# Tuning a helical minibinder against a putative nickel-responsive regulator

A histidine sits on a β-strand of the target, a putative nickel-responsive regulator from the Terrabacteria group, beside a sheet surface rich in valine, leucine and isoleucine. A 91-residue minibinder is modelled against this surface. All structures and binding outcomes here come from computation, not measurement.

Target sequence: MALERFGVSMDGELLARFDELVQRQGFPNRSEALRDLVRSALVAADWLDDAAQVLGIISLVYDHHQRDLVQQLLALQHDSGAEVICTTHVHLDHRYCLEVLLARGQAADVRQLAQRLHALRGIARGELSMSPVSASGSHRRRADEEPATAHTHAHQHS

Starting binder: GEKFEVKVRPKLKDEEYVEMLKELKKLVDKVNKKIEDADDDDDRKEALKEFYSNVMKLFKKYANSVDDEDAVILNQYLKVFKKVLDEFLNQ

A model of the two together, with the target as the first chain:
Amino acid sequence: MALERFGVSMDGELLARFDELVQRQGFPNRSEALRDLVRSALVAADWLDDAAQVLGIISLVYDHHQRDLVQQLLALQHDSGAEVICTTHVHLDHRYCLEVLLARGQAADVRQLAQRLHALRGIARGELSMSPVSASGSHRRRADEEPATAHTHAHQHS
Amino acid sequence: GEKFEVKVRPKLKDEEYVEMLKELKKLVDKVNKKIEDADDDDDRKEALKEFYSNVMKLFKKYANSVDDEDAVILNQYLKVFKKVLDEFLNQ
């Protein structure tokens, strides 16, 4: 499918700010940055429907010496309607850690999980970013506590 | 055991996605070891700069073969690391 072209007029101050964003975020050119912004705006419009299926990226910066905090993080993830697929844990310094969660589910559930996580005492900062996901099924599944159904068909959603 | 079976459907083949996550895990393990061993802020900041650079290279390695949905996910993941690491590197 061929790319379409169009022209855009902007006032110079806005364009200068856009060029700063392009450089700061590492886009190779204006076109790629604009496509990302348009795609993100279309995503936001889609997940205004609380039932939309989304992939969420939830970040937390927290003091890892707060012992109860880790247990509370795990409890909220377990009790959520959203499914946490994986986590990435990075030590930032002697006190703070970055945790980045990849969560899937309905937009309302992912938002609620993020809000509850970010509200815990000891969270220094947090952010949520969501993207809609297509209805394509997975060809493989594995549950934490359940053995994978041995080498069965991929599930498809259509 | 690790529980990162991904249900998100990136265009990447399952084998490529697993390999990307293994490489990310190696980068995470390496930076965490360097942070634990660091004696001062300069060593810590250098370790974090190296980590971000390597994560950026890793995600760009896979970005050329992903569809638009997967590209958004990878870019959002990278933005999270960049934002947090920039704040800590500039303090």

Initially, the binder's first helix lies along target H89, V90 and that histidine, H91. Its second helix touches target V90 and D93, and its third crosses the sheet over I57, V61, L98 and V100. Every change is made in the binder, on the best design so far.

## 1. N32R and F88W

If N32R and F88W are made, the starting binder is predicted to bind much worse. Binder N32 hydrogen-bonds to the backbone of target H89 and H91, while F88 rests against target V61, L92, D93 and Y96. The variant has no reliable pose. Both replacements are larger, and arginine may be too long to reproduce the backbone bonds, but neither change is isolated. The starting design is kept.

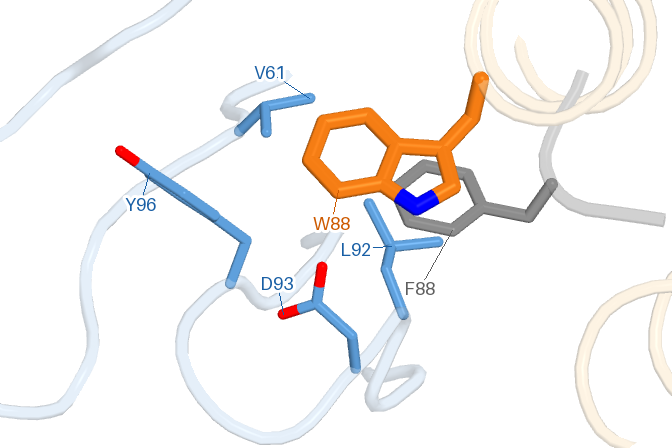
F88W beside target V61, L92, D93 and Y96, with the old side chain gray, the new one orange and target residues blue. Dashes in these pictures mark polar contacts in a single prediction; the description keeps to bonds found in a majority of the models.

## 2. K3L and K79W

Judged against the starting design, K3L with K79W confers weaker predicted binding. Binder K3, in a loop, has no stable contact, and K79, in the third helix, only grazes target Q25, F27 and D36. The variant cannot be placed with confidence, and these sparse contacts do not explain why. Both lysines stay.

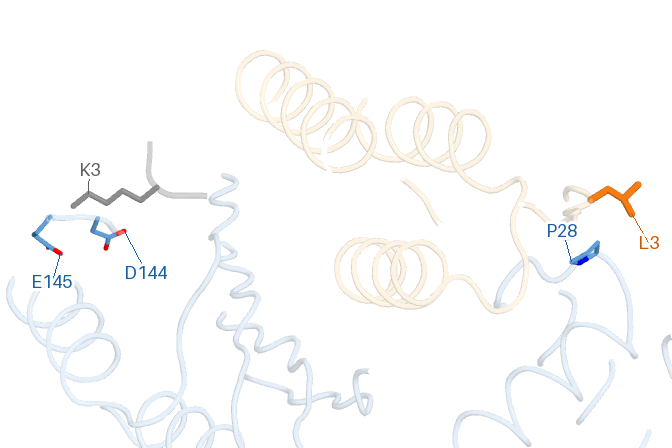
K3L with target P28, D144 and E145.

## 3. L21F

When L21F is put into the binder, predicted affinity rises. The leucine, in the first helix, makes no lasting contact, whereas the phenylalanine packs against target C86 and L102 in a shifted pose. The larger ring probably reaches a nonpolar patch that leucine cannot cover. L21F is carried forward.

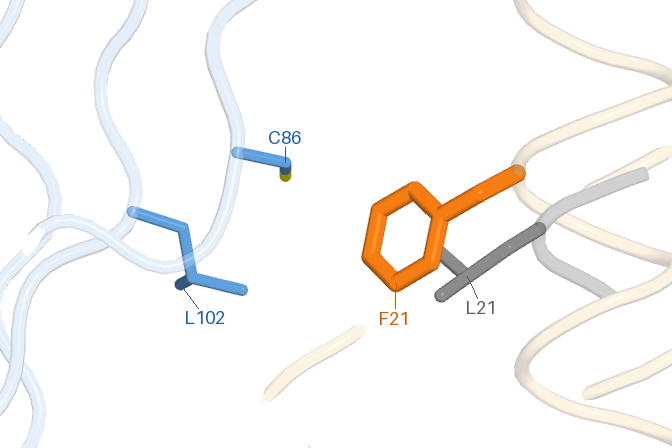
L21F beside target C86 and L102.

## 4. F4P and E87L

With F4P and E87L in place, predicted binding is about the same as for the best design so far. Binder loop position 4 has no regular contact either way. In the third helix, E87 gives up a salt bridge to target R125, and leucine packs against that arginine instead. The binder moves, and its Y77 and F81 lose contact with target T88. Neither change is retained.

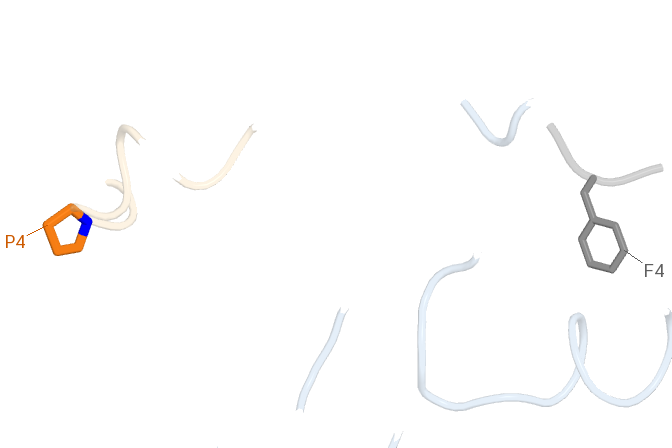
F4P, with no target residue close enough to draw.

## 5. R9N and R44Y

If R9N and R44Y are made, the binder is expected to bind far worse, and no dependable pose emerges. Binder R9, in a loop, has no settled contact, but R44, in the second helix, lies against target D93. Removing a positive charge beside that aspartate is a plausible cause, although the pair cannot be separated. Both changes are dropped.

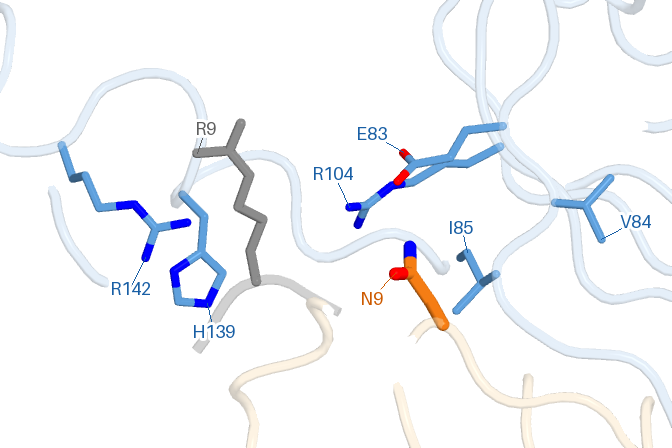
R9N near target E83, V84, I85 and R104.

## 6. K11L

Relative to the best design so far, K11L leaves predicted binding essentially unchanged. The binder's loop lysine brushes target S136 and H139; after a shift in pose, the leucine brushes L55 and V133. Such glancing contact probably buries too little surface to matter. K11 stays.

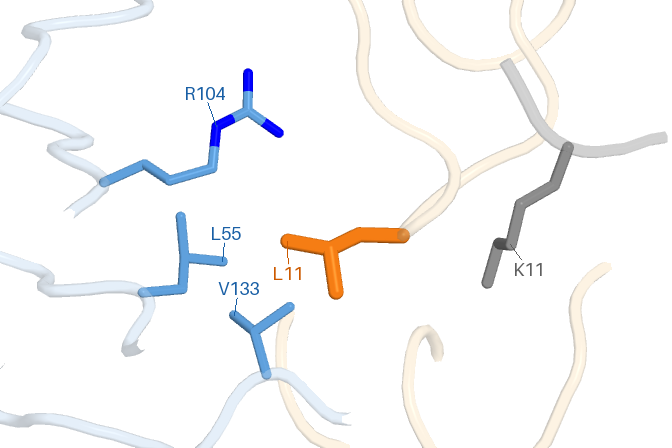
K11L near target L55, R104 and V133.

## 7. R9N and F21L

When R9N and F21L go into the binder, predicted affinity falls. Binder N9 gains a hydrogen bond to target E83, plus packing and a backbone hydrogen bond with I85. However, L21 only skims target C86, where phenylalanine covered C86 and L102. As the pose moves, binder V84 loses target L92 and binder F88 loses V61. Given variant 3, losing the ring is the likelier cause. F21 and R9 remain.

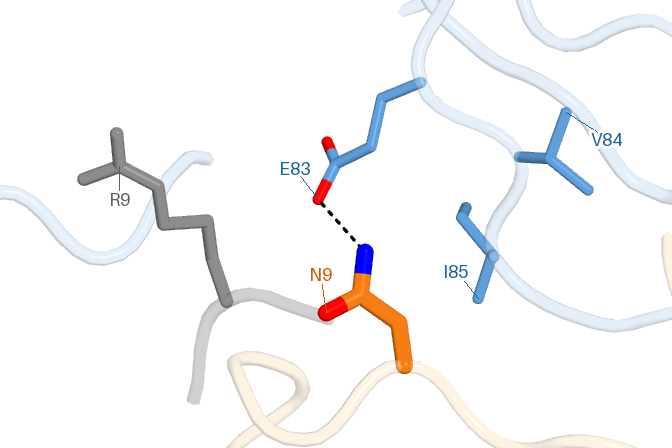
R9N beside target E83, V84 and I85.

## 8. R44K and L85Q

With R44K and L85Q in place, modelled binding is much weaker than for the best design so far. Binder R44 contacts target D93, and L85, in the third helix, lightly touches target L92. No trustworthy pose is obtained, so the new contacts are unknown. Lysine preserves the charge and glutamine adds polarity, but their separate effects are unresolved here. The pair is discarded.

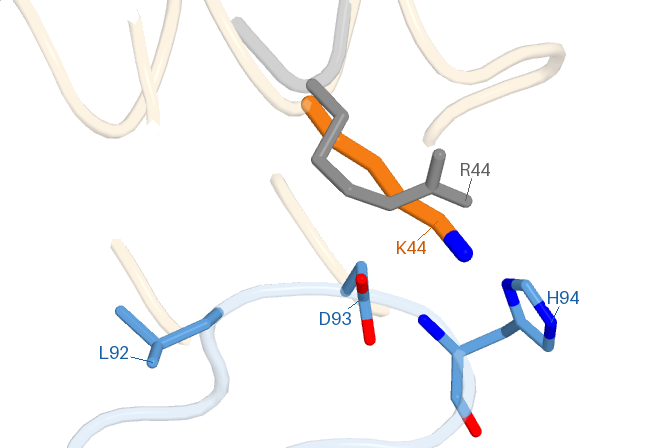
R44K near target L92, D93 and H94.

## 9. D29N and I35V

If D29N and I35V are made in the first helix, the binder is predicted to bind better. Position 29 loses a negative charge and stays clear of the target, while the smaller V35 still packs against target H91. In the adjusted pose, binder E36 also meets H91 and binder Y77 reaches target L102. Closer seating may explain the gain, which belongs to the pair. Both are carried forward.

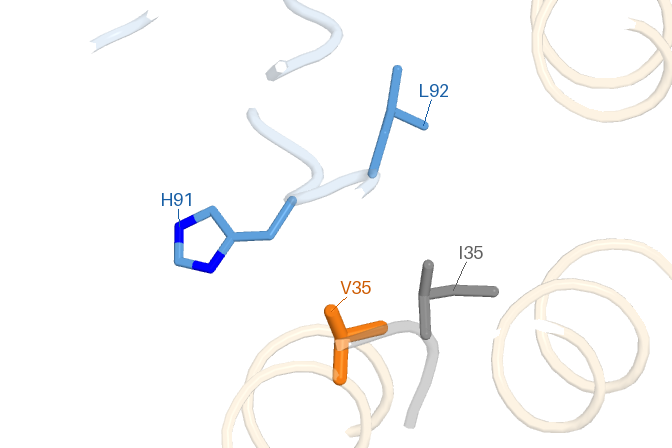
I35V beside target H91 and L92.

## 10. L85Q

Compared with the best design so far, L85Q confers diminished predicted binding. The leucine's light contact with target L92 disappears as the pose changes. So does a like-charge approach between binder R9 and target R35, without rescuing the variant. Leucine may help support the binder's own helices, a role that polar glutamine would fill poorly. L85 is kept.

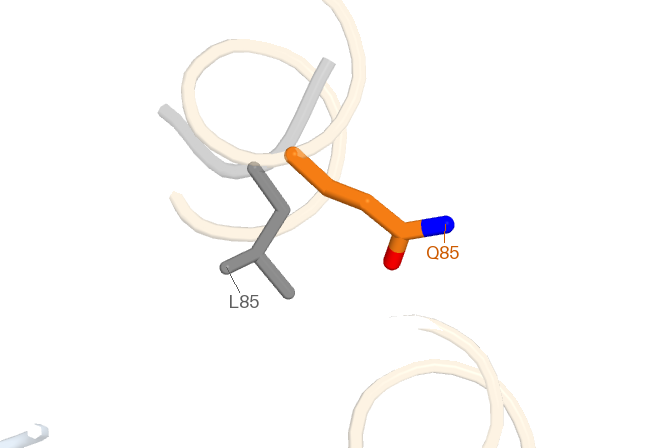
L85Q, with no target residue within drawing range.

## 11. L24R and Q76M

When L24R and Q76M are introduced, computed affinity falls. In the first helix, L24 just reaches target T88, and arginine forms a hydrogen bond to it. In the third, Q76 hydrogen-bonds to target S131, whereas methionine packs against I57 and S131. Placing a charge near the nonpolar sheet or losing the serine bond could each be costly. Neither change is adopted.

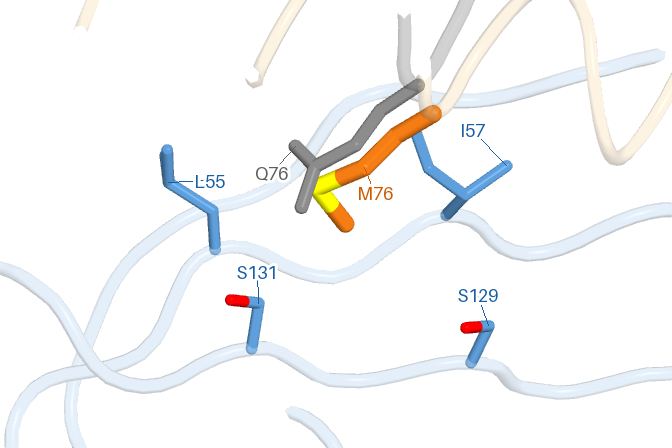
Q76M among target L55, I57, S129 and S131.

## 12. R44K

With R44K alone in place, predicted binding is weaker than for the best design so far. Binder R44 by now hydrogen-bonds to the backbone of target L92 as well as touching D93. Lysine, in a shifted pose, keeps only the D93 contact. Charge alone therefore seems insufficient, and arginine's reach and hydrogen-bonding group probably matter, consistent with variants 5 and 8. R44 stays.

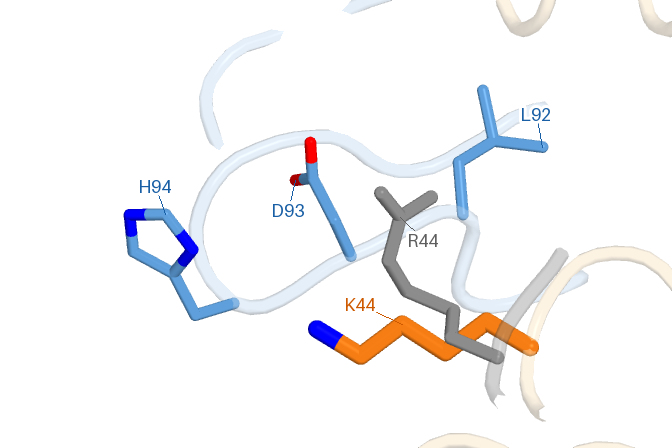
R44K beside target L92, D93 and H94.

## 13. K3F

If K3F is made, the binder is expected to bind about equally well. The loop lysine has only marginal contact with target V8 and S9, and the phenylalanine finds no consistent partner after the pose moves. With nothing to pack against, the ring apparently adds little. It is not retained.

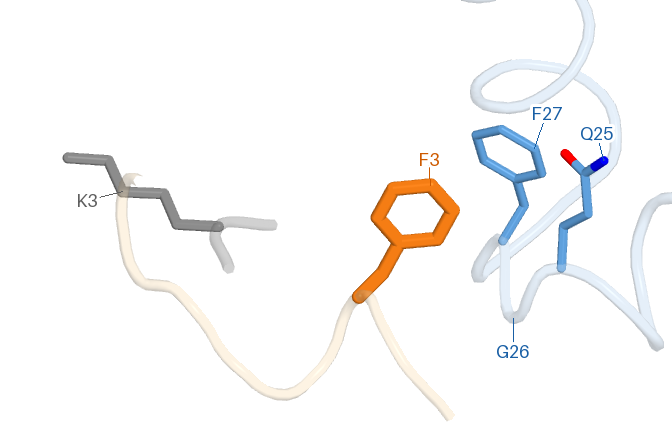
K3F near target Q25, G26 and F27.

## 14. E2P

Judged against the best design so far, E2P makes no clear difference to predicted binding. Binder E2 forms a backbone hydrogen bond with target M10 and touches L15. Proline, which has no backbone NH, keeps neither contact in the altered pose. These contacts at the binder's tip appear dispensable. E2 remains.

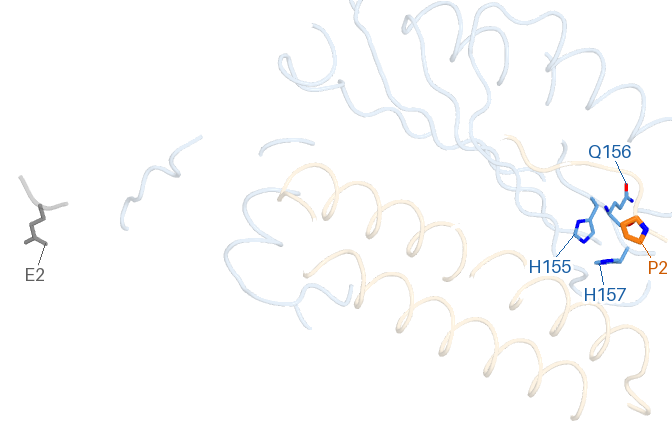
E2P near target H155, Q156 and H157.

## 15. E36D and E87L

When E36D and E87L are put into the binder, predicted affinity rises. The shorter D36 keeps the hydrogen bond to target H91 but not the packing, and L87 again trades the salt bridge with target R125 for packing. The pose shifts, separating binder R9 from target R35, though that also happens in variants that do not improve. E87L brought no gain alongside F4P, which hints at a role for D36 without isolating it. Both changes are carried forward.

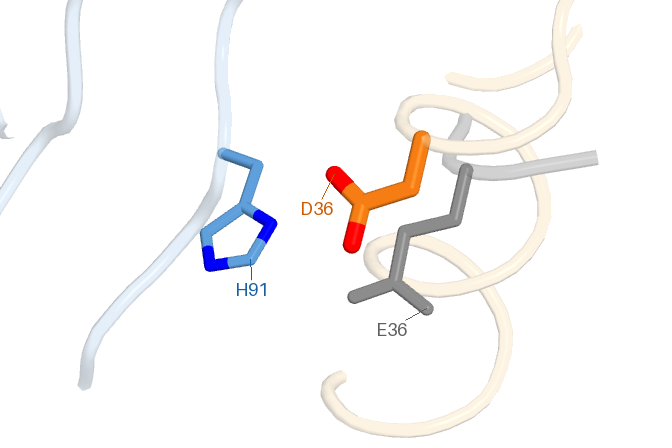
E36D beside target H91.

## 16. F88D

With F88D in place, modelled binding is about the same as for the best design so far. This is surprising, because packing against target V61, L92, D93 and Y96 gives way to a negative charge near D93. In the new pose, binder E2 contacts target M10 and L15, and binder K3 touches G7. These may compensate, although variant 14 suggests that the E2 contacts are worth little. F88 is kept.

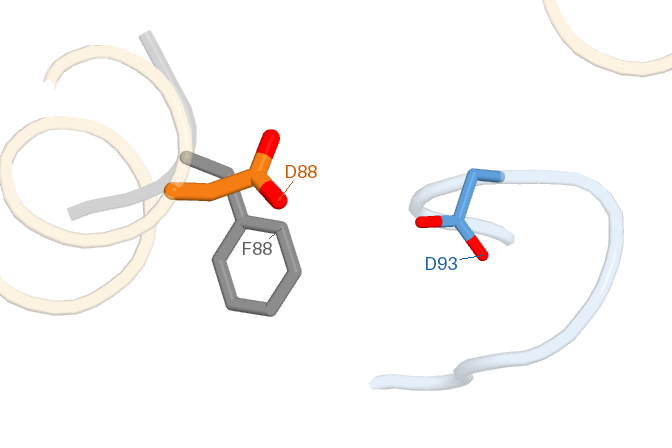
F88D beside target D93.

## 17. A38M

If A38M is made, the binder is predicted to bind worse. Neither residue at this loop position holds a target contact. The pose nevertheless changes: binder R44 loses its bond to the backbone of target L92, and binder V84 loses target V61 and L92. The bulkier side chain may act indirectly by disturbing the helix arrangement. A38 stays.

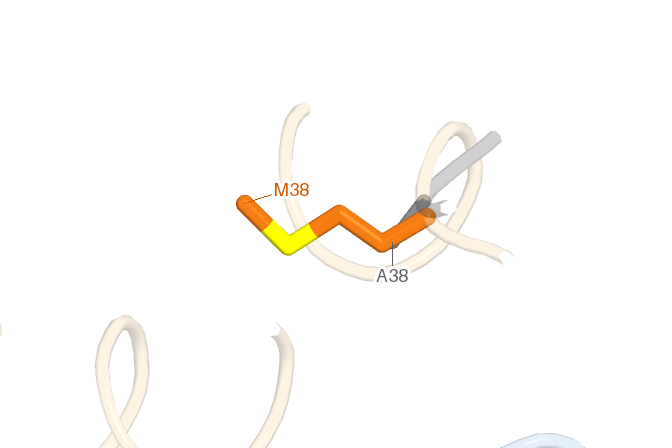
A38M, with no target residue near enough to show.

## 18. L89I

Against the best design so far, L89I confers improved predicted binding. Neither side chain, near the end of the third helix, makes persistent contact with the target. The pose shifts, but the contacts do not explain the gain. L89I is carried forward.

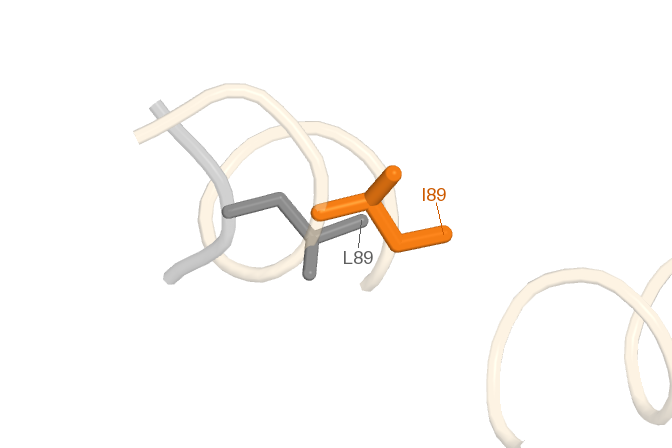
L89I, with no target residue close enough to appear.

## The resulting design

Variant 18 is the best overall, carrying L21F, D29N, I35V, E36D, E87L and L89I. Its interface is modelled with confidence, and it is predicted to bind far better than the starting design.

Final binder: GEKFEVKVRPKLKDEEYVEMFKELKKLVNKVNKKVDDADDDDDRKEALKEFYSNVMKLFKKYANSVDDEDAVILNQYLKVFKKVLDLFINQ

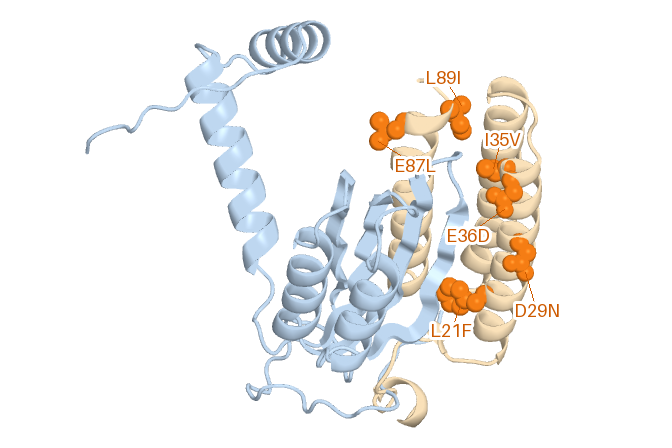
The final complex, with the target pale blue, the binder pale orange and side chains that differ from the start as orange spheres.

## What the target wants from a binder

The predictions favor nonpolar coverage of the sheet. The clearest case is an aromatic ring at binder position 21, over target C86 and L102. Binder I73, Y77, V80, F81 and V84 cover target L55, I57, V61, L98 and V100, while binder V28 and F51 meet target V90. These positions are never varied, so their importance is inferred from contacts.

Around that patch, the predictions favor well-placed polar groups, especially binder R44 bonding to the backbone of target L92. Binder N32 bonds to the backbone of target H89 and H91, and binder V35 and D36 engage H91. Binder Q76 bonds to target S129, and binder K83 pairs with target E127. Evidence for these is less direct.

The predictions also favor leucine at binder position 85 and isoleucine at 89, despite little or no target contact. Position 87 accepts leucine, position 88 tolerates aspartate, and single changes at 2, 3 and 11 offer no advantage. They argue against shrinking F21 to leucine, replacing R44 even with lysine, putting glutamine at 85, or adding methionine's bulk at 38.